# A helical minibinder on a thioesterase domain

The binder covered a long strip of its target, a thioesterase domain-containing protein from the Terrabacteria group. The strip ran along the helical stretch near the target's N terminus, onto the edge of a strand and over part of a neighboring helix. The 80-residue binder met it mainly with its second helix.

Target sequence: MVAELDEKLARRAMKNVTAQAEMASLRITEAAPGRIAFAIDAPNTVANYHGSVHGGFLATLLEVAAGMVATTLDLNNVALTSAVNFIKRAPVGPLIVRGEVSHAGRSTIVSRCRVEAPDGKLLTEATFTLFVLPPEE

Starting binder: SKKEERRRFLEEMLKEVKAMMKQFEEDLKQDEKEYKEAKKNPGSSPVVILQLAFDISLLRKILADLDIVKRALERALKNI

Predicted starting complex, target first:
Amino acid sequence: MVAELDEKLARRAMKNVTAQAEMASLRITEAAPGRIAFAIDAPNTVANYHGSVHGGFLATLLEVAAGMVATTLDLNNVALTSAVNFIKRAPVGPLIVRGEVSHAGRSTIVSRCRVEAPDGKLLTEATFTLFVLPPEE
Amino acid sequence: SKKEERRRFLEEMLKEVKAMMKQFEEDLKQDEKEYKEAKKNPGSSPVVILQLAFDISLLRKILADLDIVKRALERALKNI
Repeated sequence: MVAELDEKLARRAMKNVTAQAEMASLRITEAAPGRIAFAIDAPNTVANYHGSVHGGFLATLLEVAAGMVATTLDLNNVALTSAVNFIKRAPVGPLIVRGEVSHAGRSTIVSRCRVEAPDGKLLTEATFTLFVLPPEE
Repeated sequence: SKKEERRRFLEEMLKEVKAMMKQFEEDLKQDEKEYKEAKKNPGSSPVVILQLAFDISLLRKILADLDIVKRALERALKNI
């Protein structure tokens, strides 16, 4: 009863630890105002039995890229909306993720982000709209 | 007994979780120190600064979830 709830909470939290660890190979390769790129080695744990990386992991990579783009502009932000398109199957192993600002207004940032194969082939793309927060004092 | 086996299992899991937290806390302290130094240095690479910020954010999330695991295991041991 109480022990069952505690075990459920512990199991769920360990799943989250595992999910965070799946991001640990992320290495930023380019950073400039309004533009970011990073590489990541997608582990087998984020793929199905065919070796295809699941859409949730790809969407997470794209959201990280969008947040980093905003950081290169020194803007506090919170994601408002996103649209993700899965173009081609993403295999396990090396992936390249890129983000670039397409619009930076007073209160919003629009960024285009993409996941590529190492040869530059487009696998997944997304557009993010971020809300710009006031500067921290 | 089954109860004794379960207690032993939970105690070993708790020991492992605590060891992981200790290592990650040390890693976090080191990364936070490097981040502060990089931010002070005008010659620092934007890549290095963003990588440290990402690594710090990741460690903080892992530690927060490990703390949930630790507390849940402690409660389970108390109520065994």

All structures were computed, and each change was judged by how a prediction model scored the interface, with nothing measured. Every round made swaps in the template, the best binder up to that point.

## The strand edge and adjoining helix

Round 1 swapped Q to L at position 51 and I to G at position 62. Q51 had hydrogen-bonded to the backbone of target L26 and I28, while I62 lay against target Q20. Predicted affinity fell sharply, and the model could not place the binder reliably. Leucine cannot make those side-chain hydrogen bonds and glycine destabilizes helices, so either could have been responsible.

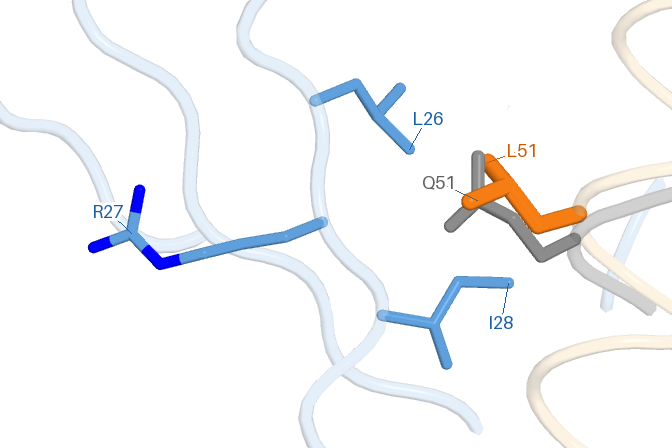
Q to L at position 51 near target L26, R27 and I28, with the old side chain gray, the new one orange and target residues blue. Dashes in these pictures mark polar contacts in a single prediction; a bond that most other predictions lack is treated as absent in the text.

Round 2 tried L to I at position 58 and A to N at position 76. L58 had rested on target Q20, M23 and A24, and A76 grazed target D6. The variant underperformed in silico. I58 reached only Q20, N76 still just brushed D6, and binder A72 lost target A10. Isoleucine's branch near the backbone may have suited this patch poorly.

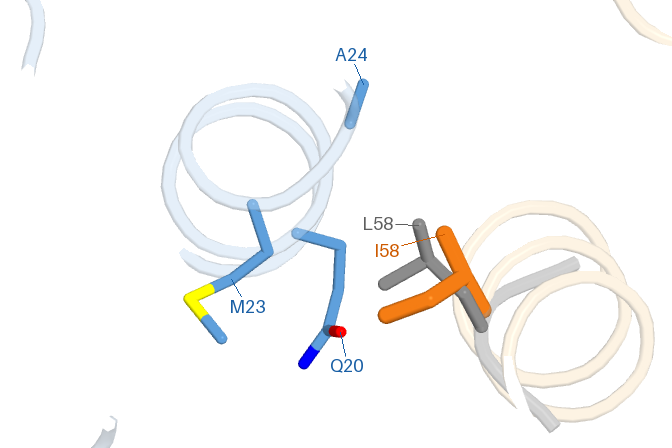
L to I at position 58, with target Q20, M23 and A24.

Round 3 combined K to T at position 39 with V to A at position 47. K39 had no lasting target contact, whereas V47 sat against target I28, E30 and A31. This design was far less likely to bind, by the model, and had no dependable pose. Lost nonpolar bulk against the strand was a plausible cause, though untested alone.

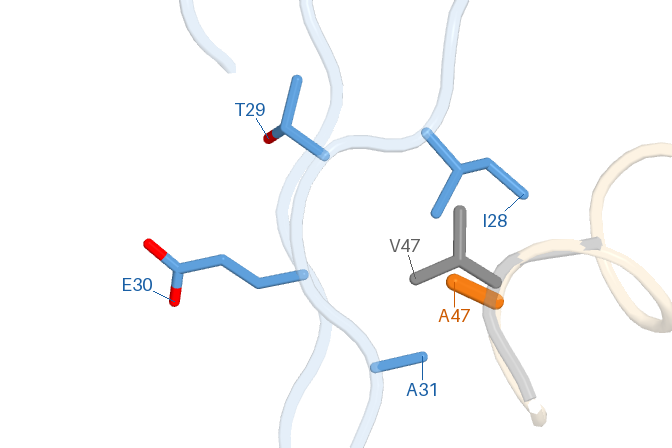
V to A at position 47, laid onto the template's pose beside target I28, E30 and A31.

In round 4 the swaps were P to R at position 46 and L to K at position 66. P46 had skimmed target A31, and L66 covered target V17. Binding was predicted to be much weaker, with no trustworthy placement. Both swaps brought charge to largely nonpolar surface, which may have been costly.

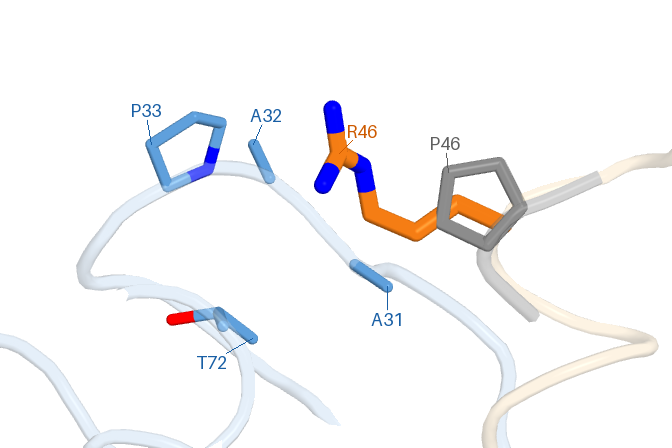
P to R at position 46, with target A31, A32, P33 and T72.

## Along the binder's second helix

Round 5 changed L to E at position 50, D to F at position 65 and A to N at position 72. The old residues had touched target T71, N16 and A10, respectively. The result was far inferior by the score, and its pose was uncertain. A buried charge at 50 or crowding at 65 or 72 could each have explained it.

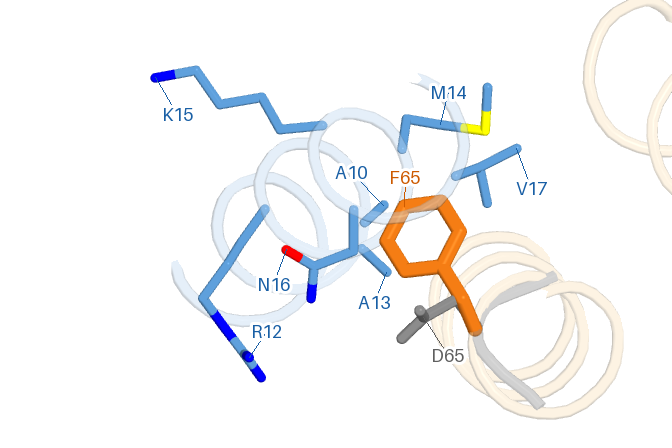
D to F at position 65, laid onto the template's pose near target A13, N16 and V17.

Round 6 paired L to A at position 66 with R to T at position 75. L66 had covered target V17, and R75 formed a salt bridge with target D6. Predicted affinity fell. A66 hardly reached V17, although binder M20 now touched it, and T75 met D6 without a charge to pair. Both losses may have counted.

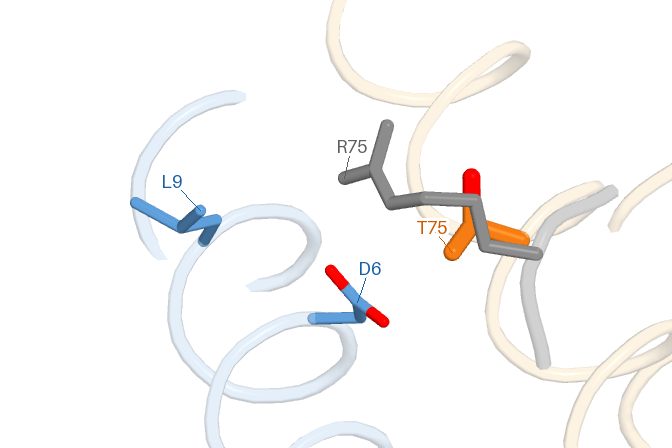
R to T at position 75, with target D6 and L9.

Round 7 brought V to L at position 47 and A to R at position 72. V47 had fitted against target I28, E30 and A31, and A72 against target A10. The variant badly underperformed in silico, leaving no reliable contacts to read. Both positions may have lacked room for more bulk.

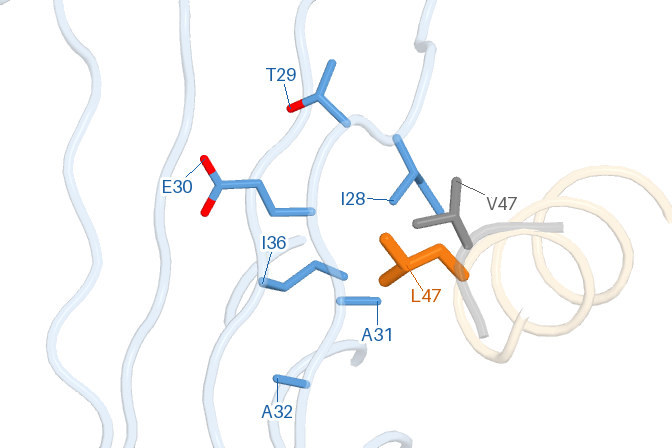
V to L at position 47, laid onto the template's pose by target I28, E30 and A31.

Round 8 made one swap, L to V at position 58, where leucine had spanned target Q20, M23 and A24. The design was predicted to bind more weakly. V58 only grazed Q20. This isolated change suggested that leucine's reach and shape mattered, beyond simply being hydrophobic.

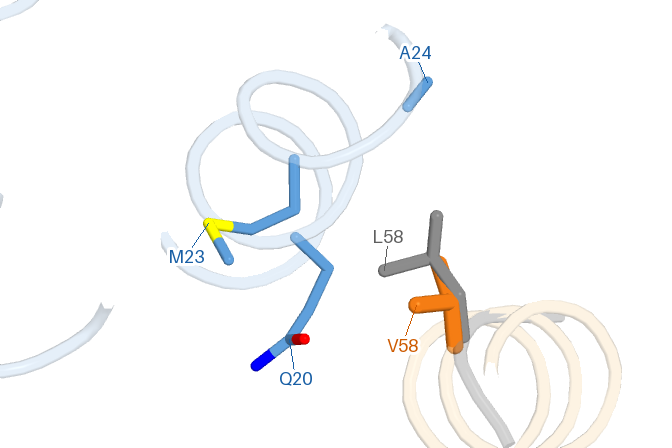
L to V at position 58, facing target Q20, M23 and A24.

## The two ends of the interface

Round 9 swapped P to M at position 46, where proline had made only glancing contact with target A31. Predicted affinity rose, and this design became the template. M46 spread over target A31, A32, P33 and T72, while at the far end binder A76 picked up target A3. The long, flexible side chain probably covered nonpolar surface that proline had left exposed.

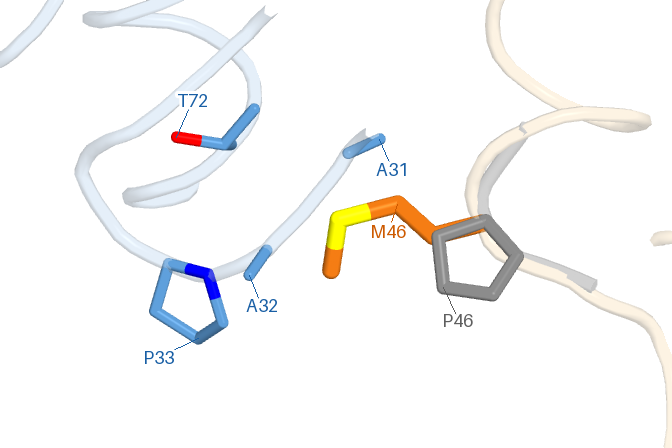
P to M at position 46, among target A31, A32, P33 and T72.

Round 10 tested D to N at position 65 and A to M at position 76. In the new template, D65 hydrogen-bonded to target Q20 and A76 touched target A3. The pair outperformed the template in silico and was carried forward. N65 lay against target A13 and N16 and hydrogen-bonded to the latter, while M76 reached target D6 and E7. A neutral amide and added coverage may both have helped, despite a few contacts lost elsewhere.

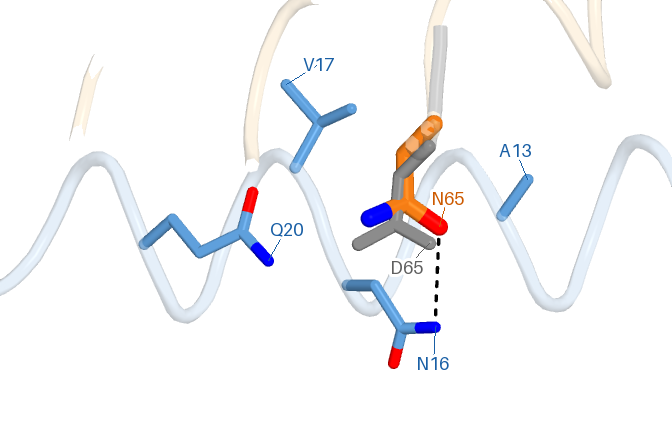
D to N at position 65, with target A13, N16, V17 and Q20.

Round 11 changed L to P at position 50, whose leucine had leaned on target T71. The design was much less likely to bind, by the model, which found no convincing pose. Besides removing leucine's bulk, proline lacks a backbone NH and probably distorted the helix.

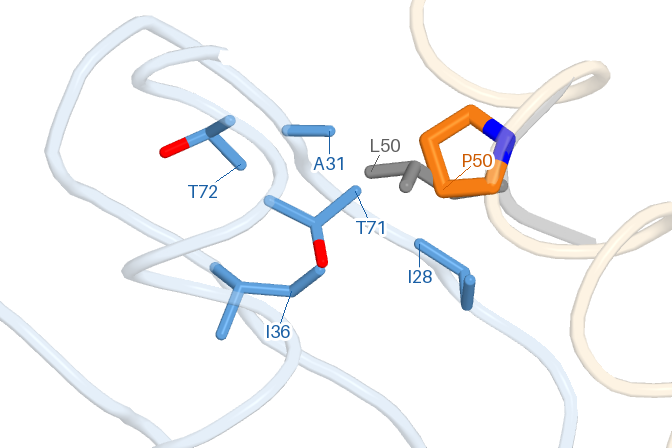
L to P at position 50, laid onto the template's pose near target I28, A31 and T71.

Round 12 swapped D to K at position 55, K to Q at position 61 and R to E at position 75. D55 had brushed target R27, K61 lay on target Q20, and R75 paired with target D6. The variant was inferior by the score. Q61 kept Q20, but K55 had no stable contact, E75 scarcely met D6, and binder Q51 lost its packing on R27. Both charge reversals put like charges near each other, a likely penalty.

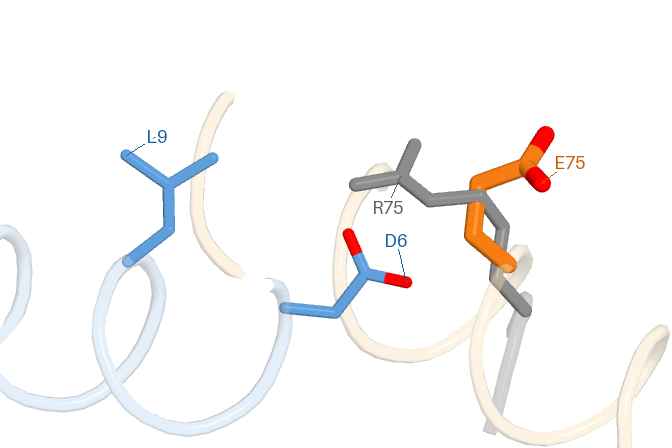
R to E at position 75, beside target D6 and L9.

## The helical face and its flanks

Round 13 made three swaps: N to S at position 65, L to G at position 66 and A to E at position 72. N65 had engaged target A13 and N16, L66 target V17, and A72 target D6. Predicted affinity dropped steeply. S65 and G66 barely reached the target, E72 made no steady contact, and binder L58 lost target Q20 and M23. Shrinking adjacent side chains and placing an acid near D6 probably loosened the helix's fit.

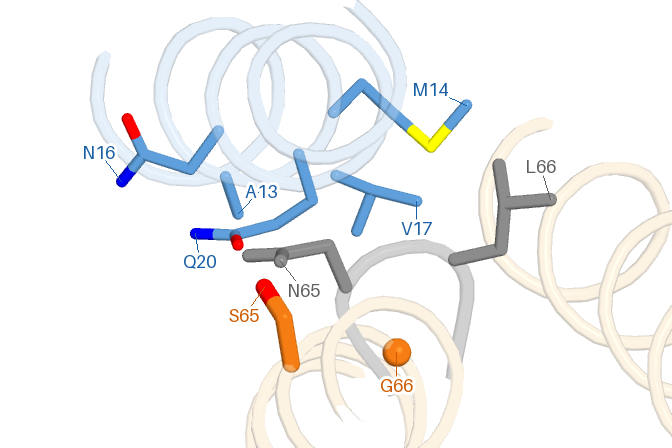
N to S at position 65 and L to G at position 66, with target A13, N16, V17 and Q20.

Round 14 combined M to A at position 46, Q to M at position 51 and V to H at position 69. M46 had covered target A31, A32, P33 and T72, Q51 bonded to the target's backbone, and V69 touched target A10, A13 and M14. Far weaker binding was predicted, without a credible pose. Lost coverage, lost hydrogen bonds and a bulky polar ring were all possible causes.

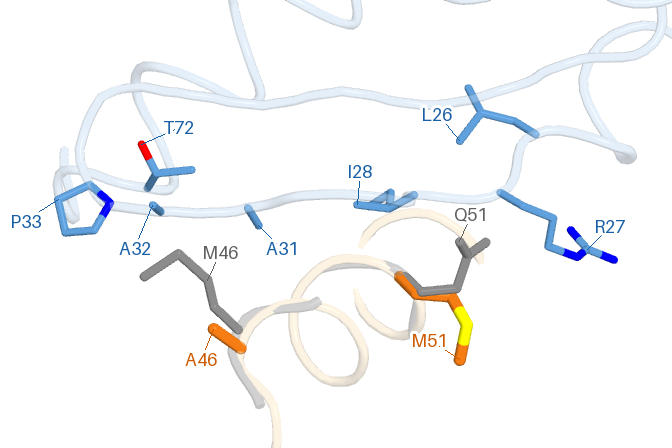
Q to M at position 51 and M to A at position 46, laid onto the template's pose by target L26, I28, A31 and T72.

Round 15 swapped I to M at position 62, V to A at position 69 and L to Y at position 73. I62 had contacted target Q20, V69 met target A10, A13 and M14, and L73 had no regular partner. The design was predicted to bind more tightly and became the template. M62 spanned target V17, Q20 and A21, keeping a backbone hydrogen bond to Q20. A69 retained only M14, and Y73 reached A10. Binder V17 and L66 also gained target M14. A smaller residue between longer ones may have let the helices settle together, but no swap was tested separately.

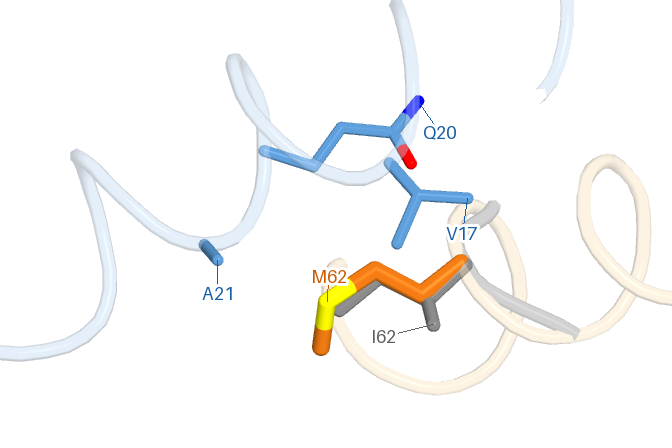
I to M at position 62, with target V17, Q20 and A21.

Round 16 tried L to Y at position 58, I to L at position 68 and R to N at position 75. L58 had lain on target Q20, M23 and A24, I68 on target A13, and R75 on target D6. The variant underperformed in silico. Y58 traded M23 for target A21, L68 and N75 only grazed their partners, and binder M62 lost its backbone hydrogen bond. The missing salt bridge and the ring's different fit probably contributed.

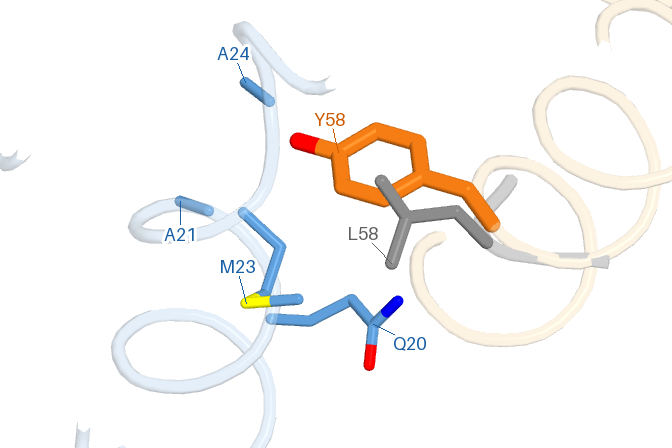
L to Y at position 58, near target Q20, A21, M23 and A24.

Round 17 changed Q to S at position 51, F to M at position 54 and L to S at position 66. Q51 had held the target's strand edge, F54 sat on target L26 and M68, and L66 on target M14 and V17. The result was greatly inferior by the score. M54 kept both partners, but the serines hardly touched the target, and binder V47 lost target E30 and A31. Serine was probably too short at both sites.

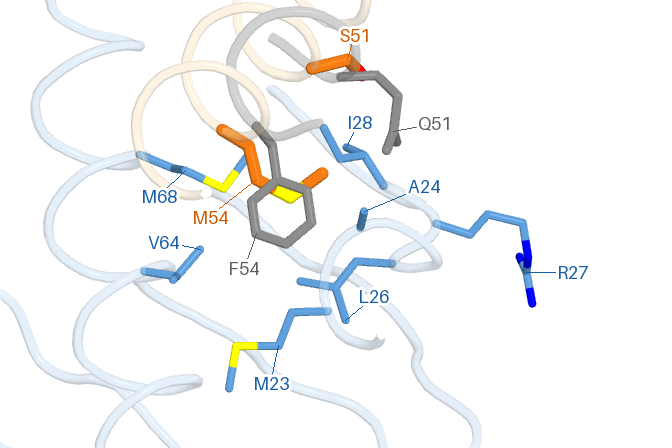
F to M at position 54 and Q to S at position 51, with target L26, R27, I28 and M68.

Round 18 swapped L to M at position 58, A to R at position 69 and Y to L at position 73. L58 had touched target Q20, M23 and A24, A69 target M14, and Y73 target A10. Predicted affinity fell a long way. M58 missed A24, and L73 lost A10. R69 hydrogen-bonded to the backbone of A10, yet binder V17 and L66 both lost target M14, suggesting that arginine crowded them out.

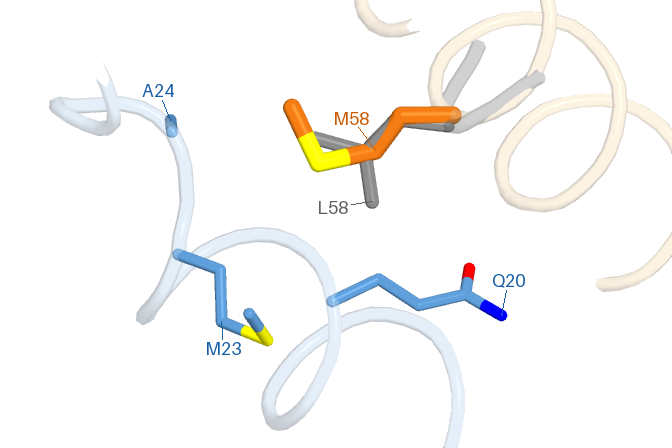
L to M at position 58, against target Q20, M23 and A24.

## The interface as a whole

The best design came from round 15 and carried M46, M62, N65, A69, Y73 and M76. It was far superior to the start by the score, with a confidently predicted interface.

Final binder: SKKEERRRFLEEMLKEVKAMMKQFEEDLKQDEKEYKEAKKNPGSSMVVILQLAFDISLLRKMLANLDIAKRAYERMLKNI

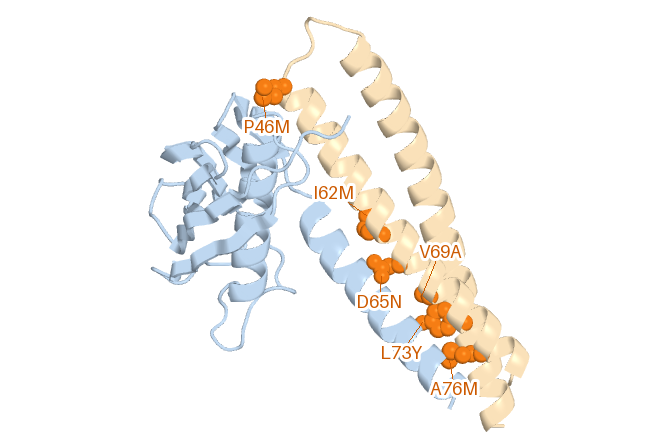
The final complex, with the target pale blue, the binder pale orange and side chains that differ from the start as orange spheres.

At the strand end, the predictions favored a long nonpolar residue at binder position 46, valine at 47, leucine at 50 and glutamine at 51 to hydrogen-bond with the target's backbone. F54 covered target L26 and M68.

Along the helical face, they favored leucine at binder position 58, methionine at 62, a neutral amide at 65 and leucine at 66 over target M14 and V17. Small residues at 69 and 72, with larger ones at 73 and 76, accompanied the best result, as did arginine at 75 opposite target D6.

The predictions argued against proline or glycine within the contacting helix, charges on nonpolar patches, acids near target D6, bulk at binder positions 69 and 72, and shorter side chains at 51, 58 and 66. Only the swaps to M46, P50 and V58 were tested alone, so the other preferences were less certain.